Mutating a nanobody against a DUF4258 domain-containing protein

The target was a DUF4258 domain-containing protein from Thermaceae.

Target sequence: MAGGEEPFDFSTSQIHAWEVERIRQAFRQGRYSIEKHAFRRMMERGIRPNEVRDVVMNGAAVSKDLPGNPRDRRPGINFERTLEDDRRVRVKVSWREGYFVVTTHEVSG

Starting nanobody, numbered sequentially along the chain: DVQLVESGGGLVQPGGSLRLSCAASGRTFSNYVMGWFRQAPGKAREFVVAIISDGDTFDAVSLEGRFTISRDNAKNTVYLQINSLRPEDTAVYYCASLRDSITFKFGQEPGYAYWGQGTLVTVSS

The two are predicted to dock like this:
């Protein structure tokens, strides 16, 4: 059971199904934001906002970043999907002041 | 300041199509992200679709591809093409421009800074 208002269980790196479902329900309803710097990087790499949503909705939750990471990585859950053009896109969803926020993304292919 | 004026609403039959327009004036239009929202009677205003200055779009999941947004930067105008109209599409449709912020909320009212007055679409059999 998750405690309090935080939508992530940061006591473990295991990804719970309820964490993913909370994120996906929010994305289904458009209740998320994209950090300005993440958006600029998306545009530079040709990643469309609808593709970001597709990665979260239809991709796999592949890892959870915990607080206190010495590399200054934001806590959250990473989602990954290989798109039809074979790009492998990874998107991190974090929680910030009451909103799910896309804070980083990676592309390989 | 940006001023937004919607037009093209009216009474249509189910299965019909309608094209809404949103004329923008004021600041330079070409750098804005523009969106359409709608508010059905007795309901909260909901996101429909947005278009970025480069023509990329961001759609509400629930709308089944019946809504197509486009923009003409030379005319400072955004268009919403609505096809296969249904009675549940009856609503006031609003055009809005995205708030410049450290986070962008493409699918939510608080993400938008300037709003038009709306244009009514009524779909009745």
């Amino acid at each position: 059971m998750a405690g309090g208002e935080e939508p992530f269980d940061f006591s473990t790196s295991q990804i719970h199904a309820w964490e993913v479902e909370r994120i996906r329900q929010a994305f289904r309803q458009g209740r998320y934001s994209i950090e300005k710097h993440a958006f600029r990087r998306m545009m530079e790499r040709g990643i469309r906002p609808n593709e970001v949503r597709d990665v979260v909705m239809n991709g796999a939750a592949v890892s959870k970043d915990l607080p206190g990471n010495p590399r200054d990585r934001r806590p959250g859950i990473n989602f990954e999907r290989t798109l039809e053009d074979d790009r492998r896109v990874r998107v991190k969803v974090s929680w910030r002041e009451g909103y799910f926020v896309v804070t980083t993304h990676e592309v390989s292919g | 300041d940006v001023q937004l004026v919607e037009s093209g609403g009216g009474l249509v039959q189910p299965g019909g199509s309608l094209r809404l327009s949103c004329a923008a004036s004021g600041r330079t239009f070409s750098n804005y992200v523009m969106g359409w929202f709608r508010q059905a009677p007795g309901k909260a205003r909901e996101f429909v679709v947005a278009i970025i200055s480069d023509g990329d779009t961001f759609d509400a999941v629930s709308l089944e591809g019946r809504f197509t947004i486009s923009r003409d930067n030379a005319k400072n105008t955004v268009y919403l093409q609505i096809n296969s109209l249904r009675p549940e599409d009856t609503a006031v449709y609003y055009c809005a421009s995205l708030r410049d912020s450290i986070t962008f909320k493409f699918g939510q009212e608080p993400g938008y800074a300037y709003w038009g007055q709306g244009t009514l679409v009524t779909v009745s059999s």

Every structure and binding outcome here is a prediction drawn from a modeled interface, not a measurement.

Round 1. With the starting design as the reference, F104L replaced Phe104 in the binder's CDR3. This residue paired backbone to backbone with target Ile34 and packed against target Lys36 and Phe39. On a first computed look, the mutation seemed to hurt binding severely. The variant could not be placed on the target with confidence, so its contacts were unknown. Leucine is hydrophobic but smaller and branched, and it may have been a poor substitute for a flat ring.

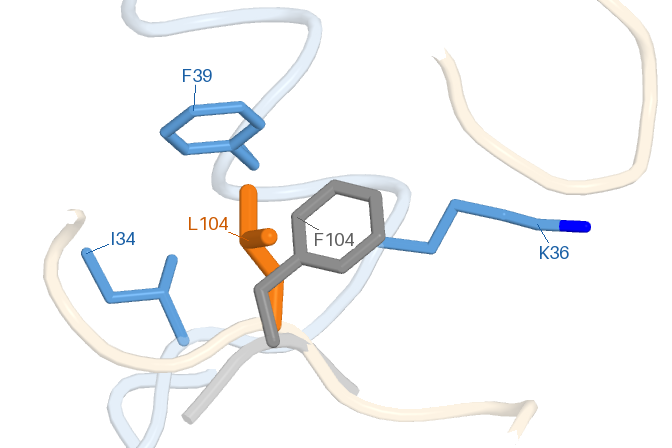
F104L beside target Ile34, Lys36 and Phe39, with the old side chain gray, the new one orange and the target's residues blue. In every panel, a dashed line is a polar contact in that particular model; the text counts only contacts that most of the models share.

Round 2. F104M exchanged the same ring, lying against target Lys36 and Phe39, for a flexible thioether chain. This variant was predicted to bind less tightly than the reference, though the loss was smaller than with leucine. Again no reliable pose emerged. Methionine can adapt to many nonpolar surfaces, so the result suggested that this site called for a particular shape as well as hydrophobicity.

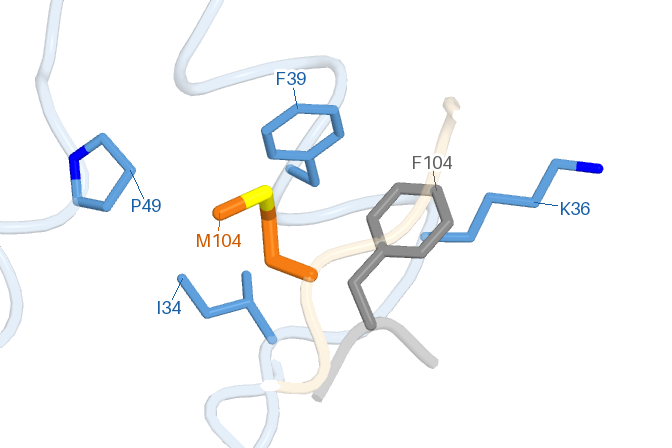
F104M with target Ile34, Lys36, Phe39 and Pro49.

Round 3. F104Y added a hydroxyl to the ring that rested on target Lys36 and Phe39. In silico, affinity improved, and the variant became the reference. Tyr104 preserved that packing and the backbone hydrogen bond with target Ile34. Keeping the six-membered ring probably kept the fit, but no new contact explained the gain.

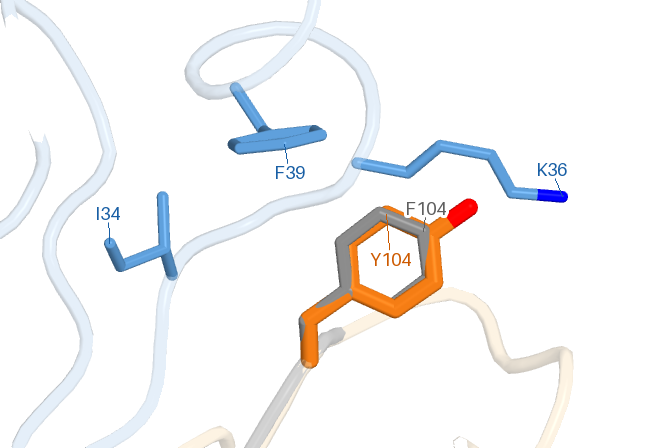
F104Y with target Ile34, Lys36 and Phe39.

Round 4. S53P/F58W altered the binder's CDR2, where Ser53 only grazed target Met43 and Phe58 packed against target Tyr32, Pro49, Asn50 and Arg53. The pair appeared unfavorable to predicted binding and was dropped. Pro53 remained marginal, while Trp58 reached target Ile34 but left Asn50 and Arg53. Binder Asp56 lost its packing on target Arg48, and binder Thr57 and Asp59 lost their backbone hydrogen bonds to target Asn50 and Arg53. Either the bulky indole or the rigid proline could have displaced the loop.

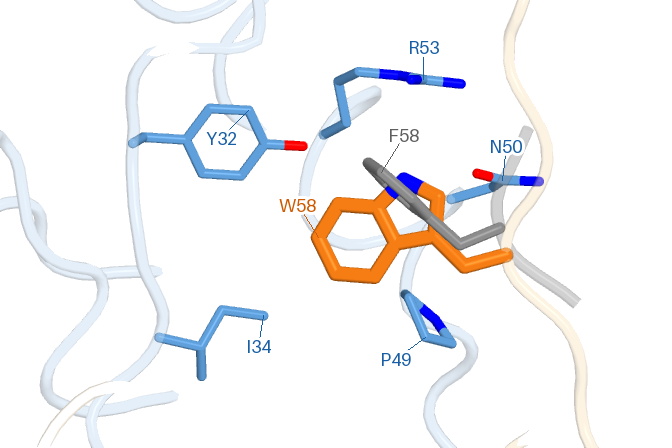
F58W with target Tyr32, Ile34, Pro49, Asn50 and Arg53.

Round 5. K105N/Q108I changed CDR3. Binder Lys105 had packed against target Ser33 and Tyr99, and binder Gln108 had lain on target Arg31 while hydrogen bonding to the backbone of target Tyr32. The pair seemed to hurt modeled binding badly, and no dependable pose was found. Asparagine lacks the reach of lysine, and an isoleucine side chain cannot form hydrogen bonds. Either deficit might have mattered, but they were not tested separately.

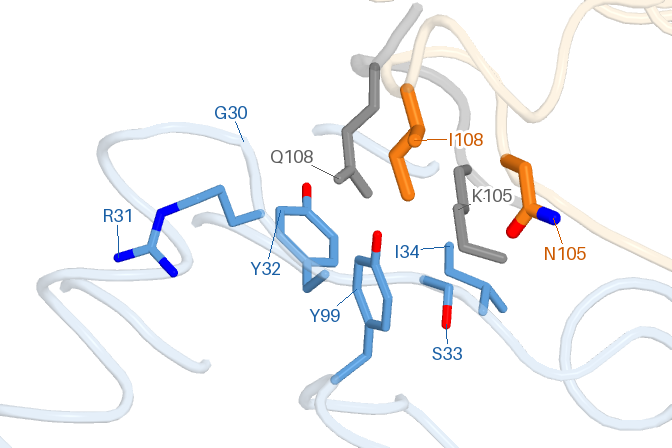
K105N/Q108I laid onto the reference pose, with target Gly30, Arg31, Tyr32, Ser33, Ile34 and Tyr99.

Round 6. D54N/I102V combined two conservative mutations. Binder Asp54 made only glancing contact with target Met43, and binder Ile102 formed a backbone-to-backbone hydrogen bond with target Lys36. The variant was predicted to bind more tightly than the reference and replaced it. Asn54 and Val102 behaved like their predecessors, and binder Phe106 gained packing on target Pro49. Removing a charge or trimming a methyl group may have let the loops settle differently, although neither mutation could be credited alone.

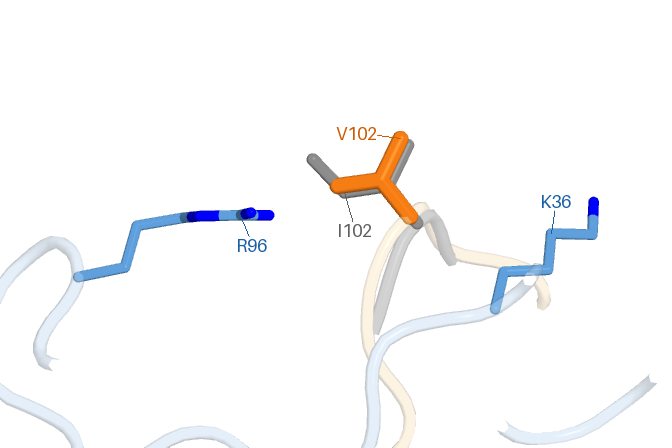
I102V with target Lys36 and Arg96.

Round 7. D59S removed a carboxylate from CDR2. In the reference, Asp59 hydrogen bonded to target Asn50 and held target Arg53 through both a salt bridge and a backbone hydrogen bond. Computed affinity was on par with the reference, which was retained. Ser59 used its backbone to bond to Asn50 and Arg53, while binder Glu64 formed a salt bridge with Arg53. The Asp59 side chain thus seemed dispensable, perhaps because its main chain supplied the useful interaction.

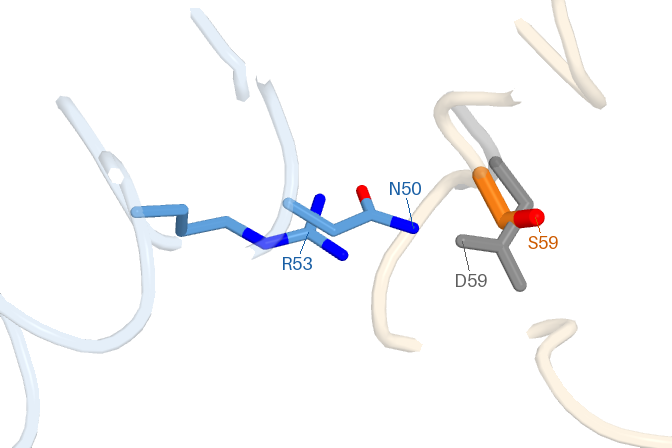
D59S with target Asn50 and Arg53.

Round 8. F58N put a small amide in place of the binder ring that packed against target Tyr32, Pro49 and Arg53. The model indicated that this was unfavorable to binding, and Phe58 stayed. Asn58 touched only Pro49. A polar side chain was probably a poor cover for the largely nonpolar surface around that proline.

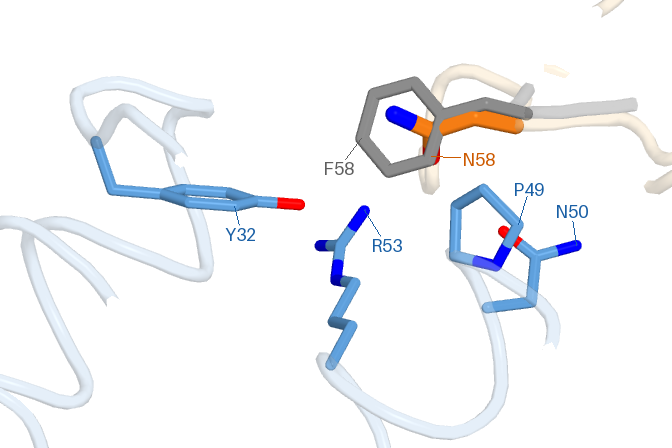
F58N with target Tyr32, Pro49, Asn50 and Arg53.

Round 9. D59G deleted the side chain of binder Asp59, the partner of target Asn50 and Arg53. The mutation seemed neutral for predicted binding and was not adopted. Gly59 kept only the backbone hydrogen bond to Arg53. Together with the serine result, this suggested that the salt bridge added little, as is common for ion pairs that compete with water.

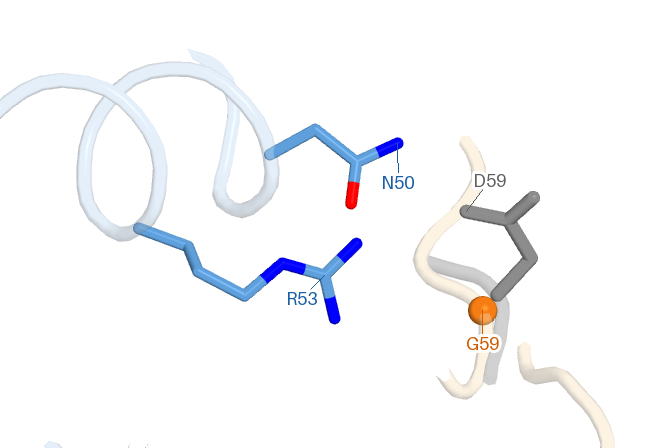
D59G with target Asn50 and Arg53.

Round 10. Y104E introduced an acid where binder Tyr104 packed against target Lys36 and Phe39 and paired with the backbone of target Ile34. The variant was expected to bind far less tightly than the reference, and its position on the target was uncertain. Glutamate might in principle have paired with Lys36, but it offered no ring to Phe39 and may have been repelled by nearby target Glu35.

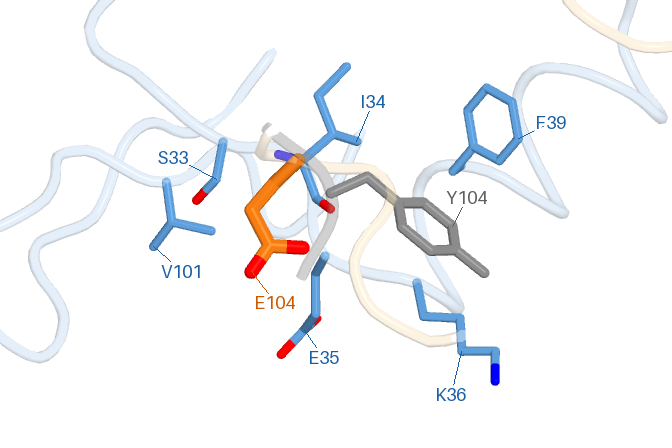
Y104E laid onto the reference pose, with target Ser33, Ile34, Glu35, Lys36, Phe39 and Val101.

Round 11. F106L/Q108Y again changed CDR3. Binder Phe106 had packed against target Ile34, Phe39 and Pro49, while binder Gln108 now lay on target Gly30 and Arg31 and hydrogen bonded to the Gly30 backbone. Calculated affinity declined sharply, and the pair was discarded. Leu106 retained only Pro49, Tyr108 moved to target Tyr99 without the hydrogen bond, and the binder's own Tyr32, in CDR1, left target Phe39. Thinner coverage of Phe39 and the missing polar anchor were both plausible causes.

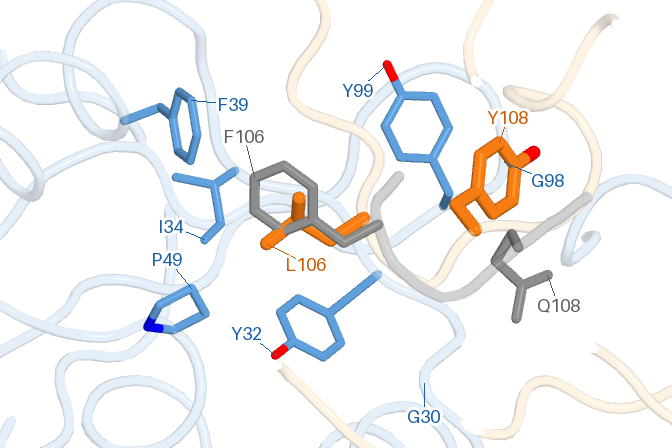
F106L/Q108Y with target Gly30, Tyr32, Ile34, Phe39, Pro49 and Tyr99.

Round 12. N54T/Y104R replaced binder Asn54, which just brushed target Met43, and binder Tyr104, which rested on target Lys36 and Phe39. The combination appeared strongly unfavorable to modeled binding and gave no trustworthy pose. Arginine would have removed the ring and brought a positive charge close to Lys36. The earlier results at 104 made it the likelier cause, though a contribution from Thr54 could not be excluded.

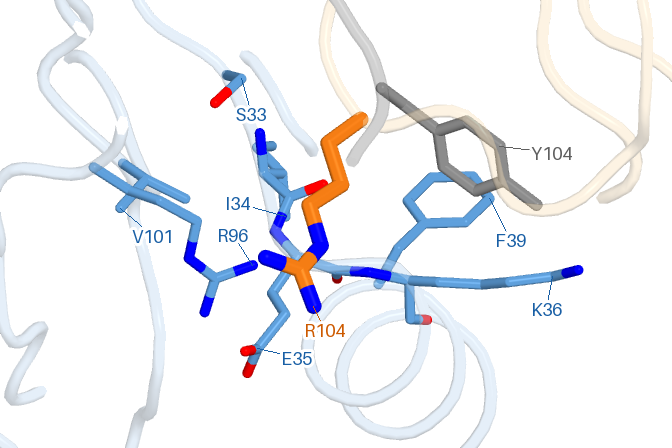
Y104R laid onto the reference pose, with target Ser33, Ile34, Glu35, Lys36, Phe39 and Arg96.

Round 13. T103G removed the CDR3 side chain that packed against target Glu35. This seemed to hurt predicted binding greatly, and the complex could not be modeled with confidence. Position 103 lay between binder residues that paired with the target's backbone, so the flexibility of glycine may have loosened a segment that needed to stay extended.

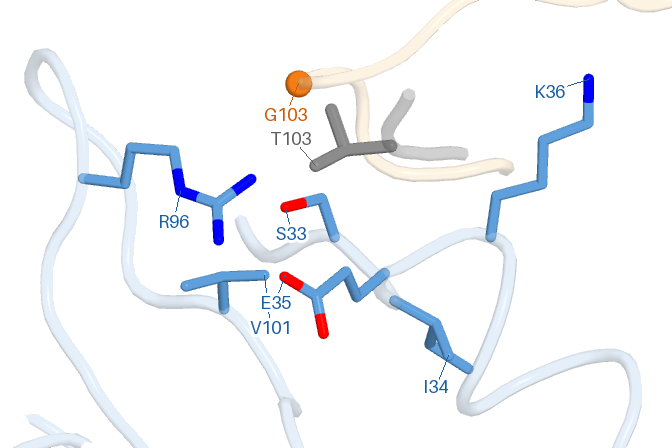
T103G laid onto the reference pose, with target Ser33, Ile34, Glu35, Lys36, Arg96 and Val101.

Round 14. D56N/T103I neutralized binder Asp56, which packed against target Arg48, and replaced binder Thr103, which touched target Glu35. The variant was predicted to bind less tightly than the reference and was set aside. Asn56 stayed on Arg48, and Ile103 packed against target Arg96 instead of Glu35. Contacts were lost between binder Tyr32 and target Phe39, binder Phe58 and target Arg53, and binder Lys105 and target Ser33. The loss could have come from removing an acid beside one arginine or from placing a hydrocarbon beside another.

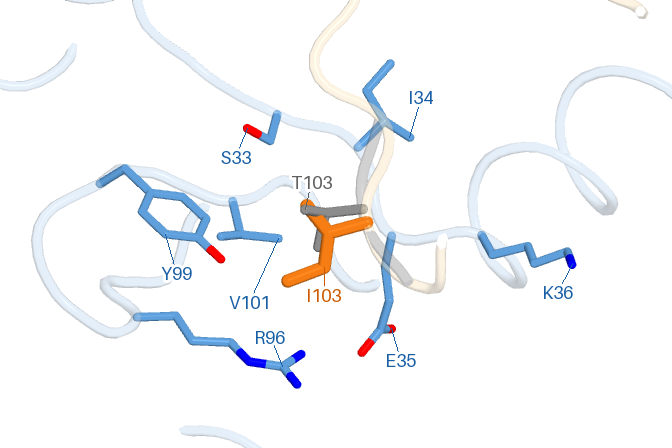
T103I with target Ser33, Glu35, Lys36, Arg96, Tyr99 and Val101.

Round 15. T103D placed an acid at the binder position that packed against target Glu35. In silico, affinity rose above that of the reference, and the mutation was carried forward. Asp103 formed a salt bridge with target Arg96, although binder Tyr32 lost contact with target Phe39. The new ion pair was the probable source of the gain, since it offered Arg96 a complementary charge that threonine, glycine and isoleucine all lacked.

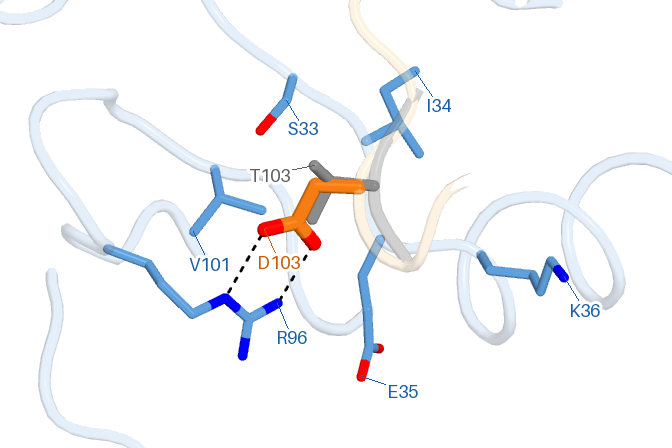
T103D with target Ser33, Ile34, Glu35, Lys36, Arg96 and Val101.

Round 16. Y104E was tried in the new reference, where Tyr104 still packed against target Lys36 and Phe39. It again proved highly unfavorable to computed binding, with no well-defined pose. The neighboring salt bridge evidently could not make up for the missing ring, and the benefit of an acid at 103 did not extend to the next position.

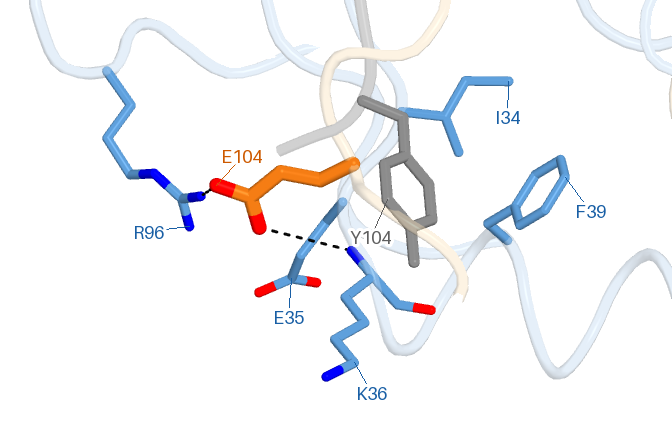
Y104E with target Ile34, Glu35, Lys36, Phe39 and Arg96.

Round 17. F58L/F106I made two binder phenylalanines aliphatic. Phe58 had packed against target Tyr32, Pro49, Asn50 and Arg53, and Phe106 against target Ile34, Phe39 and Pro49. The pair seemed to help predicted binding and became the reference. Leu58 kept Pro49 and Asn50, and Ile106 kept Phe39. Binder Tyr32 returned to target Phe39, and binder Asp103 gained packing and a hydrogen bond with target Tyr99. Smaller nonpolar side chains may have let the binder seat better, though their separate effects were unknown. Unlike Leu106 in round 11, Ile106 stayed on Phe39 and was accompanied by Gln108.

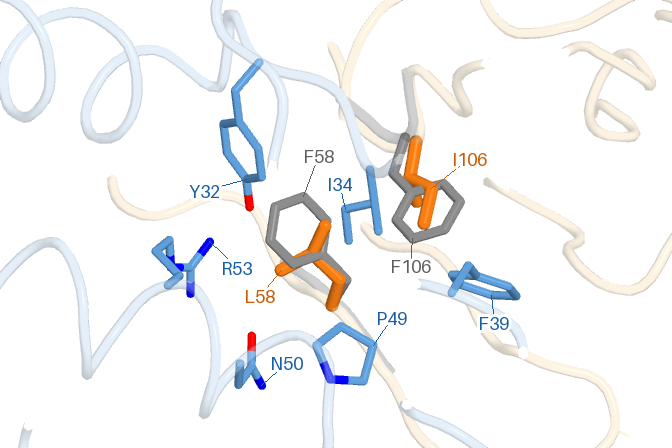
F58L/F106I with target Tyr32, Ile34, Phe39, Pro49, Asn50 and Arg53.

Round 18. Y104W enlarged the binder ring lying against target Lys36 and Phe39. The variant was predicted to bind much less tightly than the reference and was rejected. Trp104 kept that packing and the backbone bond with target Ile34, and binder Gln108 gained a hydrogen bond to the backbone of target Gly30. However, binder Asp103 lost its hold on target Tyr99. The indole may have nudged the loop out of place, but the contacts only partly explained so large a decline.

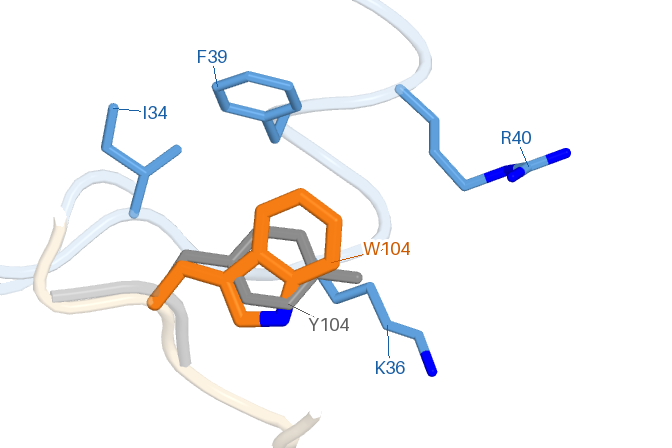
Y104W with target Ile34, Lys36, Phe39 and Arg40.

The best design was that of round 17, D54N/F58L/I102V/T103D/Y104-containing F106I, in which the tyrosine came from F104Y. It had a confidently modeled interface and was predicted to bind far better than the starting nanobody.

Final sequence: DVQLVESGGGLVQPGGSLRLSCAASGRTFSNYVMGWFRQAPGKAREFVVAIISNGDTLDAVSLEGRFTISRDNAKNTVYLQINSLRPEDTAVYYCASLRDSVDYKIGQEPGYAYWGQGTLVTVSS

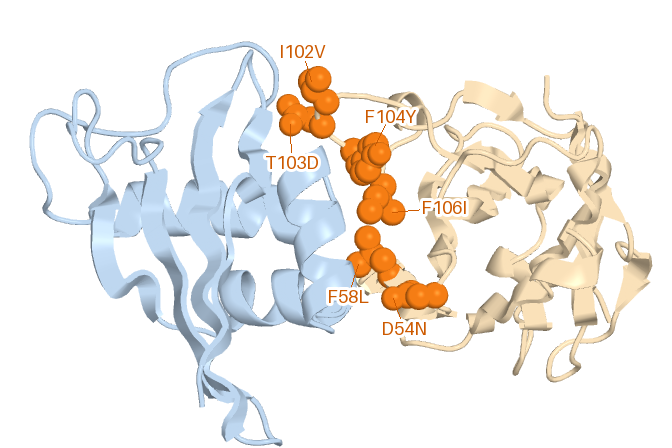
The final complex, with the target pale blue, the binder pale orange and the side chains that differ from the start shown as orange spheres.

The predictions favored a binder whose CDR3 paired through the backbone of positions 102 and 104 with target Lys36 and Ile34. Position 104 needed a six-membered aromatic ring against Lys36 and Phe39, preferably tyrosine. Aliphatic side chains, charged ones and tryptophan all fared poorly there. Position 103 did best as an aspartate reaching target Arg96 and Tyr99, and glycine was to be avoided. Binder Asp100 supplied a salt bridge to Lys36, though it was never varied. Binder Lys105 and Gln108 seemed worth keeping, with the caveat that they were only changed in double mutants.

Around target Phe39 and Pro49, the predictions favored nonpolar packing from binder Tyr32, Val33 and Ile52, together with the medium-sized pair Leu58 and Ile106. Asparagine at 58 was unfavorable, as was tryptophan there in combination with Pro53. In CDR2, the preferred design kept Asp56 paired with target Arg48 and backbone hydrogen bonds from positions 57 and 59 to target Asn50 and Arg53, while the side chain at 59 could be shortened or removed at little predicted cost.